# Mutations in a nanobody designed against an Actinospica DUF1398 protein

The target was a DUF1398 family protein from Actinospica.

Target sequence: MTAHELVAAAQQRGFAARPKVEGFPYLAEALRAAGVLRHEFLVPTATSLYTTTAGSAVLPSGRPVVTEPADVPAWNRSALLTAIEADKQGGEFPDFVAACWNAGVTRWIIDTAERTCTYVGGTEDDRYVENYPAVELP

Starting nanobody, numbered sequentially rather than by an antibody scheme: QVQLQESGGGLVQAGGSLRLSCVASGRSIEDYYMVWFRQAPGKERKFVAAIGVTQTYYAESVKGRFTISRDNAKNTVHLQMNSLKPEDTAVYYCHSETEFRYRDYWGKGTQVTVSS

Predicted structure:
């Protein structure tokens, strides 16, 4: 099984298992159980890099926010926290991606073992870490 | 407000075909994985097919018989169902998904009934 096939199968299980609210931990657990170690989302291009036990896979995940050369916006932790809260309250995914970009986020990194999502900006110090709970798949 | 509206279900004899449609409003399907699930009476909801940006996925039980497609300009996803079997009888639901957090909405579904 190739890396992108492994990711696809895990996504299918996760999509089927997750509830309509607070469902991300179930998707993440399906990914972990299938052998996905890390999912990095590159915000400006809306592309995903999955690191798995079967190698790495790149998926085009959405429409790019940035289509021309651009500087990374200044890191704004308060704007990022607002975007995260809005997303948890039921915002649209492309709005979240754009809000993250405008807050200076270049990528976020999901570590399936530690159950963290780390938002990273343009400099080494531009970081914010959030946790998500452990769940059991049905 | 976001709505997904399924249509195209009905009663069909085994071996027949149906084409389901799902029209989205309030949400651009281009930014989401679009997924069909189905639920037979007394059973759990099961994955049928999904279409991401470029990739398609199918449950093993429908491979070669069902084809998922999307028309981003019409904000519509389709499920072409050929060689239908009584086992395909279910309510079919269209759903949008992401690789991260989201709030979704499920429609009422569309009934597909395959008689033997």
């Amino acid at each position: 099984m190739t890396a992108h096939e492994l990711v696809a199968a895990a996504q299918q299980r996760g999509f089927a298992a997750r509830p309509k609210v607070e469902g991300f931990p179930y998707l993440a657990e399906a990914l972990r159980a299938a052998g996905v170690l890390r999912h990095e989302f590159l915000v400006p291009t809306a592309t995903s890099l999955y690191t798995t036990t079967a190698g790495s896979a790149v998926l085009p995940s959405g429409r790019p926010v940035v289509t021309e050369p651009a500087d990374v916006p200044a890191w704004n932790r308060s704007a990022l926290l607002t975007a995260i809260e809005a997303d948890k309250q039921g915002g649209e995914f492309p709005d979240f991606v754009a809000a993250c970009w405008n807050a200076g986020v270049t990528r976020w990194i999901i570590d399936t073992a530690e159950r963290t999502c780390t938002y990273v900006g343009g400099t080494e110090d531009d970081r914010y870490v959030e946790n998500y709970p452990a769940v059991e798949l049905p | 407000q976001v709505q997904l509206q399924e249509s195209g279900g009905g009663l069909v004899q085994a071996g027949g075909s149906l084409r389901l449609s799902c029209v989205a409003s309030g949400r651009s399907i281009e930014d989401y994985y679009m997924v069909w699930f189905r639920q037979a009476p007394g059973k759990e909801r099961k994955f049928v097919a999904a279409i991401g940006v470029t990739q398609t996925y199918y449950a093993e039980s429908v491979k070669g018989r069902f084809t998922i497609s999307r028309d981003n300009a019409k904000n519509t996803v389709h499920l072409q169902m050929n060689s239908l079997k009584p086992e395909d009888t279910a309510v079919y639901y269209c759903h949008s998904e992401t690789e991260f957090r989201y709030r979704d909405y499920w429609g009422k579904g569309t009934q597909v009934t395959v008689s033997s």

Every structure and every change in binding described here was computed, and none was measured.

## Y57→W

Y57, in the binder's CDR2, lay against target helix residues A8 and Q12. Tryptophan here was predicted to strengthen binding, and the variant became the parent sequence. W57 kept both contacts, reached target Q11 and F15, and hydrogen-bonded to the A8 backbone. The larger ring probably helped by covering more of the helix, although CDR3 contacts also shifted.

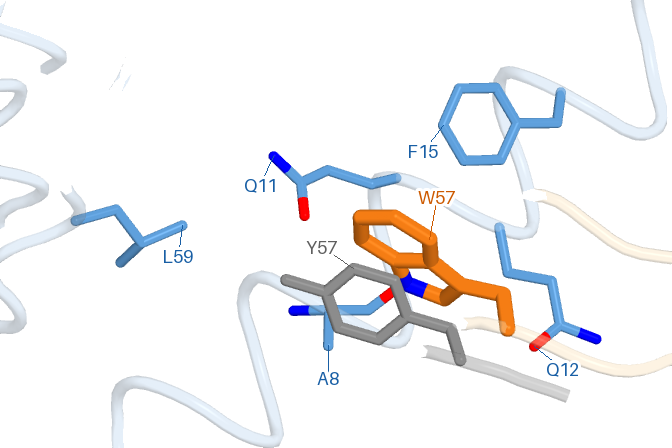
Y57→W beside target A8, Q11, Q12 and F15, with the old side chain in gray, the new one in orange and target residues in blue. Throughout, dashed lines are the polar contacts of just the one model drawn; the description keeps to bonds found in a majority of the models.

## Y102→W

In the parent sequence, CDR3 residue Y102 had no consistent target partner. Mutation to tryptophan left predicted binding essentially unchanged and was not kept. W102 only grazed target G23, and binder F100 lost contact with target F93. The extra ring surface apparently found little to rest on.

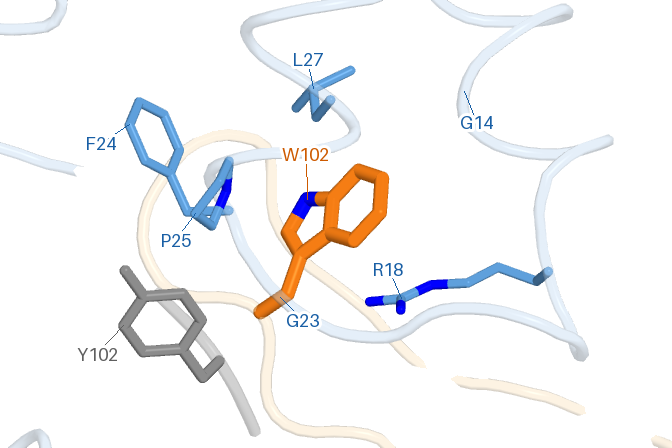
Y102→W near target R18, G23, F24 and P25.

## F100→I

F100 in CDR3 sat among target F24, F93, F96, W108, I110 and C117. Isoleucine was predicted to weaken binding greatly and was discarded. I100 reached only F24, F93 and W108, and new hydrogen bonds from binder E99 did not compensate. A smaller, branched side chain probably filled this hydrophobic pocket less well than a flat aromatic ring.

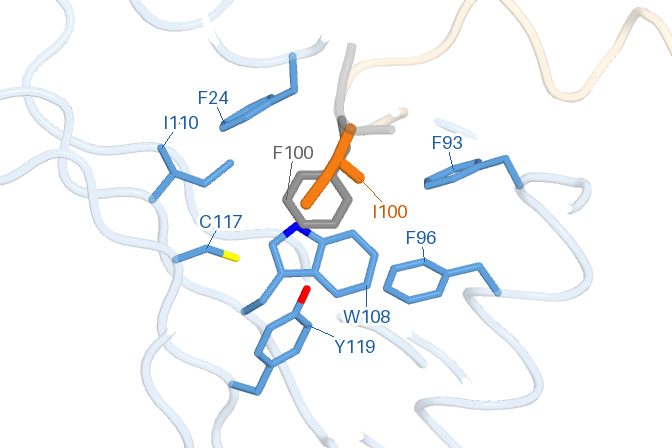
F100→I among target F24, F93, F96, W108 and I110.

## Y32→F

Y32 in CDR1 hydrogen-bonded to target E92 and the F93 backbone while resting against F93 and P94. Removing its hydroxyl sharply weakened predicted binding, so tyrosine stayed. F32 held no stable target contact, suggesting that the hydrogen bonds had also kept the ring in place.

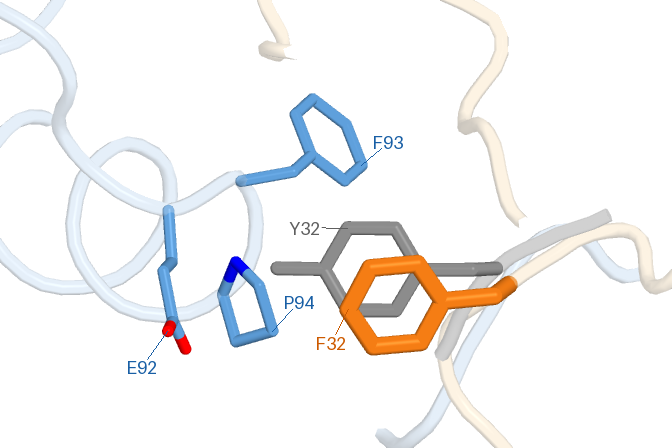
Y32→F beside target E92, F93 and P94.

## R27→W + D31→R

In CDR1, R27 formed a salt bridge with target E92, while D31 formed one with target R63 and touched P94. The double mutation was predicted to weaken binding severely and was dropped. The variant could not be placed reliably on the target. Removing one charge pair and making the other repulsive was a plausible cause, but the two effects were not separated.

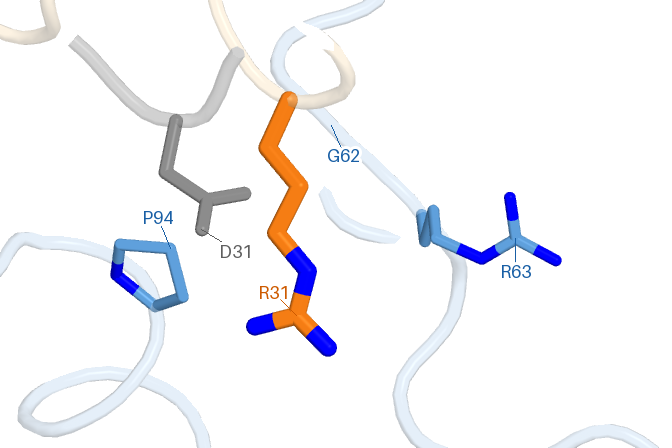
D31→R near target G62, R63 and P94.

## D31→G + V53→I + R101→K

Binder D31 contacted target R63 and P94, V53 in CDR2 lay against target P60 and S61, and R101 in CDR3 formed salt bridges with target D87 and E130. Predicted binding was much weaker with these mutations, and the parent sequence was retained. No dependable bound arrangement emerged. Glycine removed a negative charge and may have loosened CDR1, though the two conservative mutations could also have contributed.

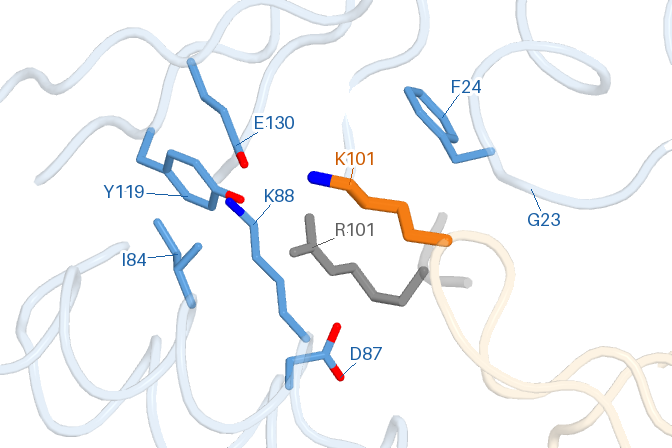
R101→K, overlaid on the parent sequence's pose, near target D87, K88, Y119 and E130.

## R101→P

This variant changed only binder R101, the partner of target D87 and E130. Proline was predicted to weaken binding greatly and was rejected. The position of the nanobody became uncertain, leaving no contacts to interpret. Beyond removing the charge, proline restricts the backbone and lacks an amide hydrogen, which may have disrupted this part of CDR3.

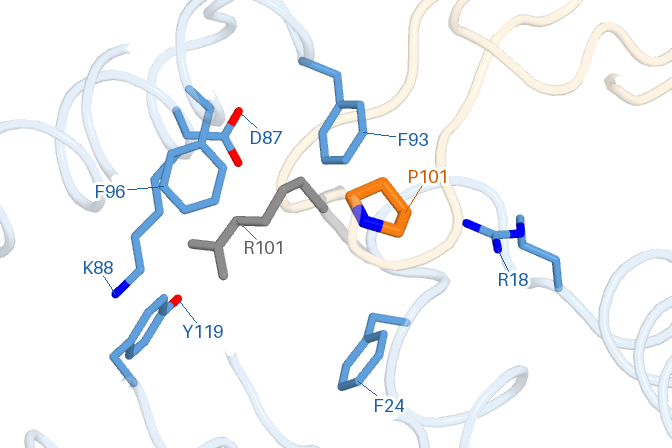
R101→P near target F24, D87, F93 and F96.

## D31→Q

Binder D31, which paired with target R63 and touched P94, was replaced by neutral glutamine. Predicted binding weakened sharply, and aspartate was retained. Q31 lay against target G62, R63 and P94 without a salt bridge, and binder E30 and E99 also lost contacts. A polar side chain apparently could not substitute for negative charge near R63.

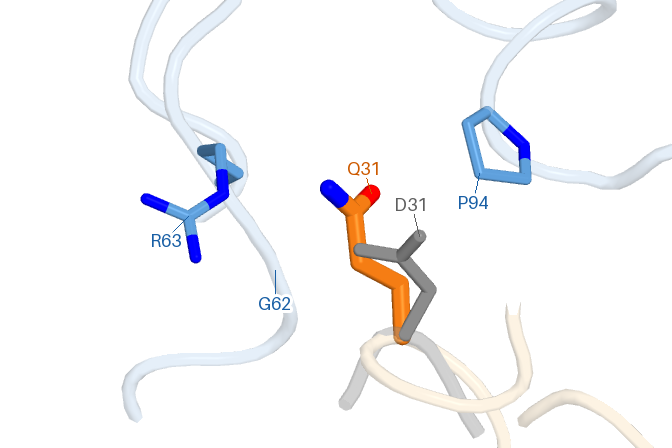
D31→Q beside target G62, R63 and P94.

## R27→N + D31→I + V53→N

Binder R27 and D31 paired with target E92 and R63, respectively, and binder V53 touched target P60 and S61. Together, the mutations were predicted to weaken binding severely, and none was kept. The complex had no well-defined geometry. Neutralizing both CDR1 charges was a likely contributor, although no mutation could be singled out.

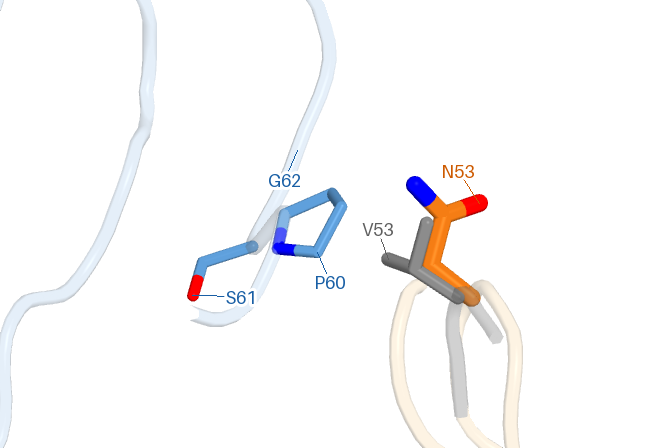
V53→N, overlaid on the parent sequence's pose, near target P60, S61 and G62.

## R103→P

R103 in CDR3 rested against target G90. Proline was predicted to strengthen binding, and this variant became the parent sequence. P103 itself made no persistent contact. Binder Y102 gained packing against target F96, while binder E97 lost its packing against target R18. These changes did not clearly explain the gain, though proline may have favored a suitable loop shape.

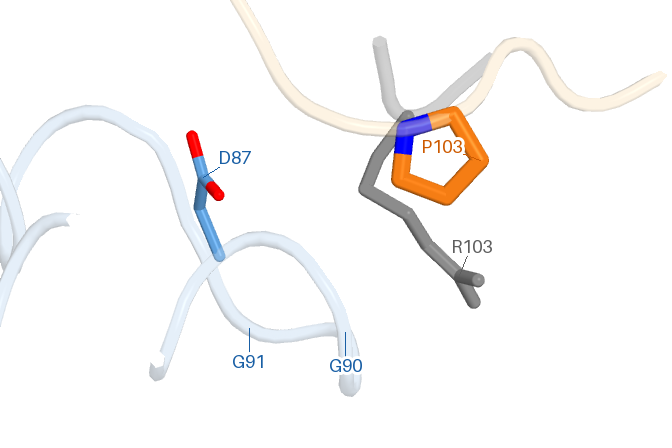
R103→P near target D87, G90 and G91.

## G52→F

G52 in CDR2 had no regular contact with the target. Introducing phenylalanine weakened predicted binding, so glycine stayed. F52 reached target S61, but binder T54 lost contact with target P60, and binder F100 with target W108. The added bulk may have displaced existing packing.

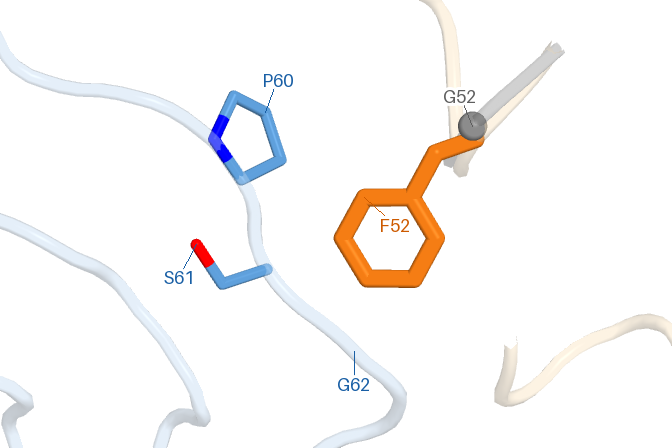
G52→F beside target P60, S61 and G62.

## Y33→F + V53→F + R101→Q

Y33 in CDR1 hydrogen-bonded to target Q11 and touched F15, and binder V53 lay against target P60 and S61. Binder R101 formed salt bridges with target D87 and E130, hydrogen-bonded to Y119 and touched F96. The combination was predicted to strengthen binding and became the parent sequence.

F33 kept the F15 contact, while F53 extended along the target loop from P60 to R63. Q101 hydrogen-bonded to target D87 and the G91 backbone, packed against D87 and F93, and made a main-chain hydrogen bond with the F24 backbone. Neighboring binder F100 gained target H39 but lost F24, F96 and C117. Broader loop coverage and new hydrogen bonds may have outweighed the lost salt bridges, but the individual contributions remained unknown.

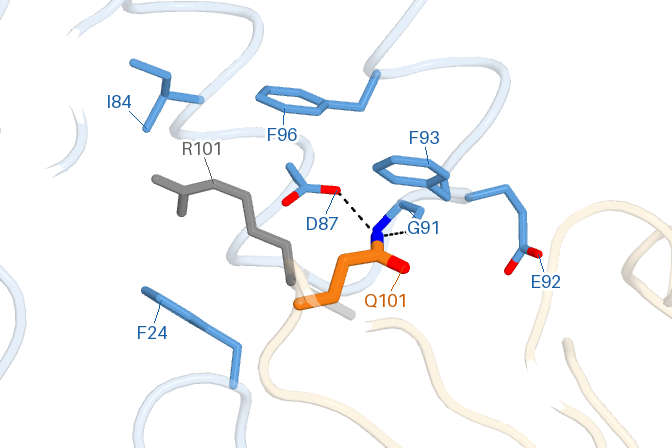
R101→Q among target F24, D87, G91 and F93.

## R27→E

Binder R27 lay against target E92 and formed a salt bridge with it. Reversing the charge was predicted to weaken binding greatly, and arginine was kept. No reliable binding mode was found. Glutamate probably replaced attraction to E92 with repulsion.

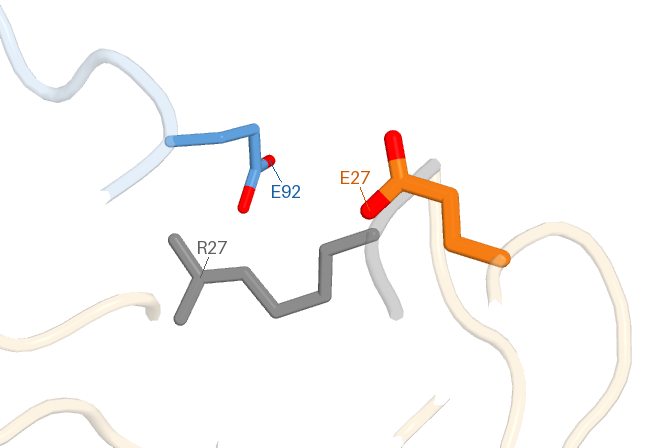
R27→E near target E92.

## E97→L + P103→R

In CDR3, E97 touched target F15 and formed a salt bridge with R18, while P103 only brushed target G90. This pair of mutations, which restored the original R103, strengthened predicted binding and was carried forward.

L97 packed against target F15, R18 and L27, whereas R103 made only glancing contacts. Binder Y102 gained a backbone hydrogen bond with target G23 and contact with K88, and binder D104 gained packing against R18. Leucine plausibly suited the largely nonpolar patch around F15 and L27, but it was not tested apart from the reversion.

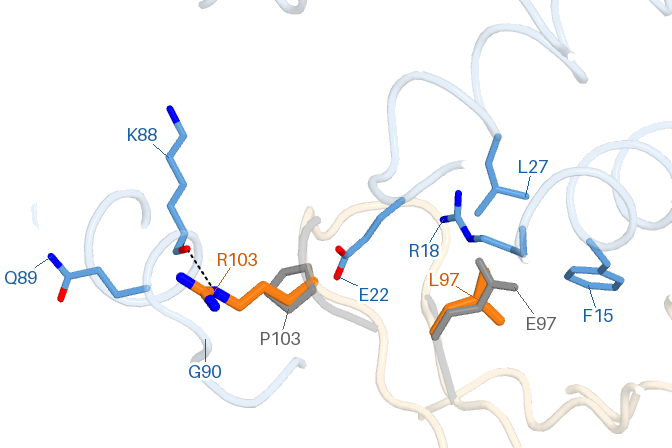
E97→L + P103→R with target F15, R18, L27, K88 and G90.

## D31→E

Binder D31 still formed its salt bridge with target R63 and touched P94. Glutamate was predicted to leave binding about the same, and the parent sequence stood. E31 kept the P94 contact and hydrogen-bonded to the R63 backbone in place of the salt bridge, while binder S28 lost its hydrogen bond to R63. Set beside the glutamine variant, this suggested that negative charge mattered more than one exact pairing geometry.

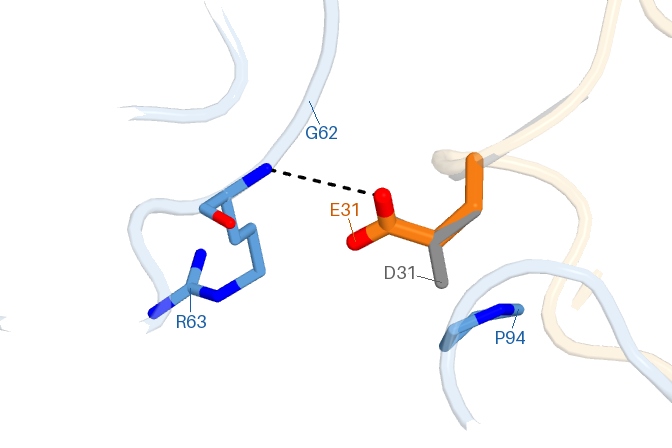
D31→E beside target G62, R63 and P94.

## Q55→R + L97→P + T98→S

Q55 in CDR2 lightly touched target A8, Q11 and L59. In CDR3, L97 contacted target F15, R18 and L27, and T98 contacted target F93. The variant was predicted to bind much more weakly and was discarded. Its placement on the target was unresolved. Proline may have distorted the base of CDR3 while removing leucine's packing, although the other mutations could not be excluded as causes.

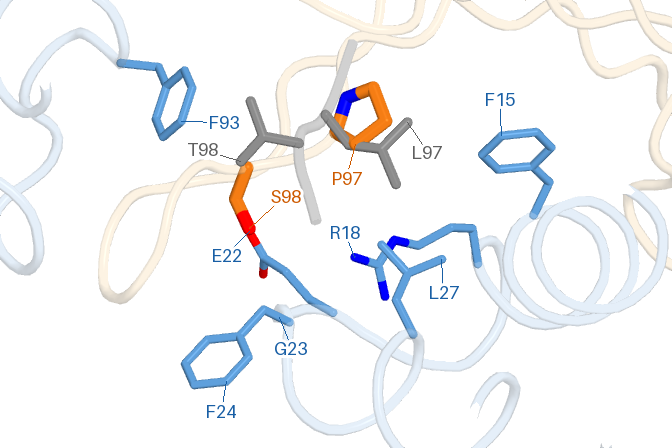
L97→P + T98→S, overlaid on the parent sequence's pose, near target F15, R18, L27 and F93.

## G26→H

G26 in CDR1 made only marginal contact with target E92. Histidine had no appreciable effect on predicted binding and was not adopted. H26 likewise only skimmed E92, and binder D31 gained a hydrogen bond to the target R63 backbone. The position probably lay too near the edge of the interface for the new side chain to matter.

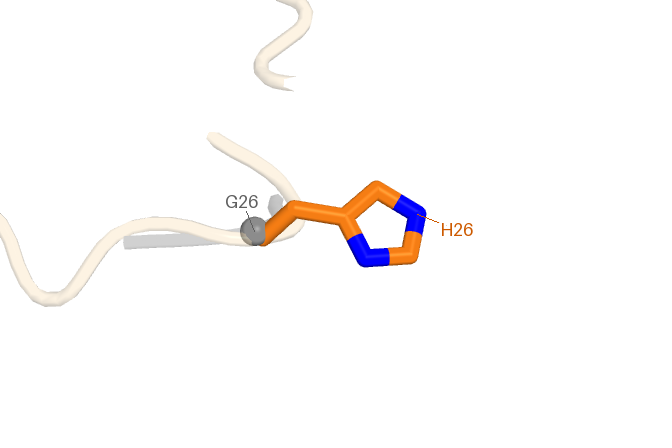
G26→H, with no target residue close enough to be drawn.

## The resulting design

The best design was the parent sequence established by E97→L + P103→R. It differed from the starting nanobody by Y33→F + V53→F + Y57→W + E97→L + R101→Q. Together these mutations were predicted to strengthen binding greatly, and the interface was modelled with confidence.

Final sequence: QVQLQESGGGLVQAGGSLRLSCVASGRSIEDYFMVWFRQAPGKERKFVAAIGFTQTWYAESVKGRFTISRDNAKNTVHLQMNSLKPEDTAVYYCHSLTEFQYRDYWGKGTQVTVSS

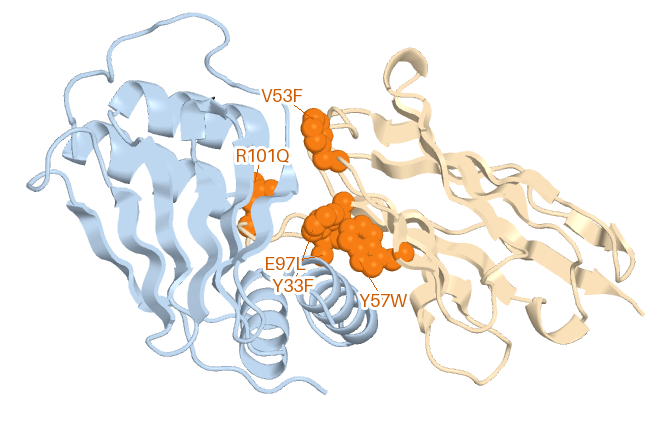
The final complex, with the target in pale blue, the binder in pale orange and side chains that differ from the start as orange spheres.

## What the predictions favored

In CDR3, the predictions favored an aromatic ring at binder position 100, finally seated among target H39, F41, F93, W108 and I110. Beside it, binder E99 hydrogen-bonded to target Q11 and Y50. Binder position 101 did not require a positive charge, since hydrogen-bonding glutamine served in combination with other mutations.

Broad hydrophobic contact suited the target helix around F15. Tryptophan at binder position 57 was favored on its own, and binder F33, L97 and framework F37 and F47 covered the same helix. Binder F53 covered the target loop from P60 to R63, although it, F33 and L97 were supported only in combinations.

In CDR1, the predictions favored specific polar chemistry: arginine at binder position 27 opposite target E92, an acidic residue at 31 near target R63, and the tyrosine hydroxyl at 32. They argued against reversing the charge at 27, neutralizing 31, removing that hydroxyl, replacing the ring at 100 with a smaller branched side chain, or adding bulk at 52. Proline was favored at 103 in one background, but was strongly disfavored at 101 and suspect at 97. Larger rings at 26 and 102, which scarcely reached the target, brought no predicted benefit.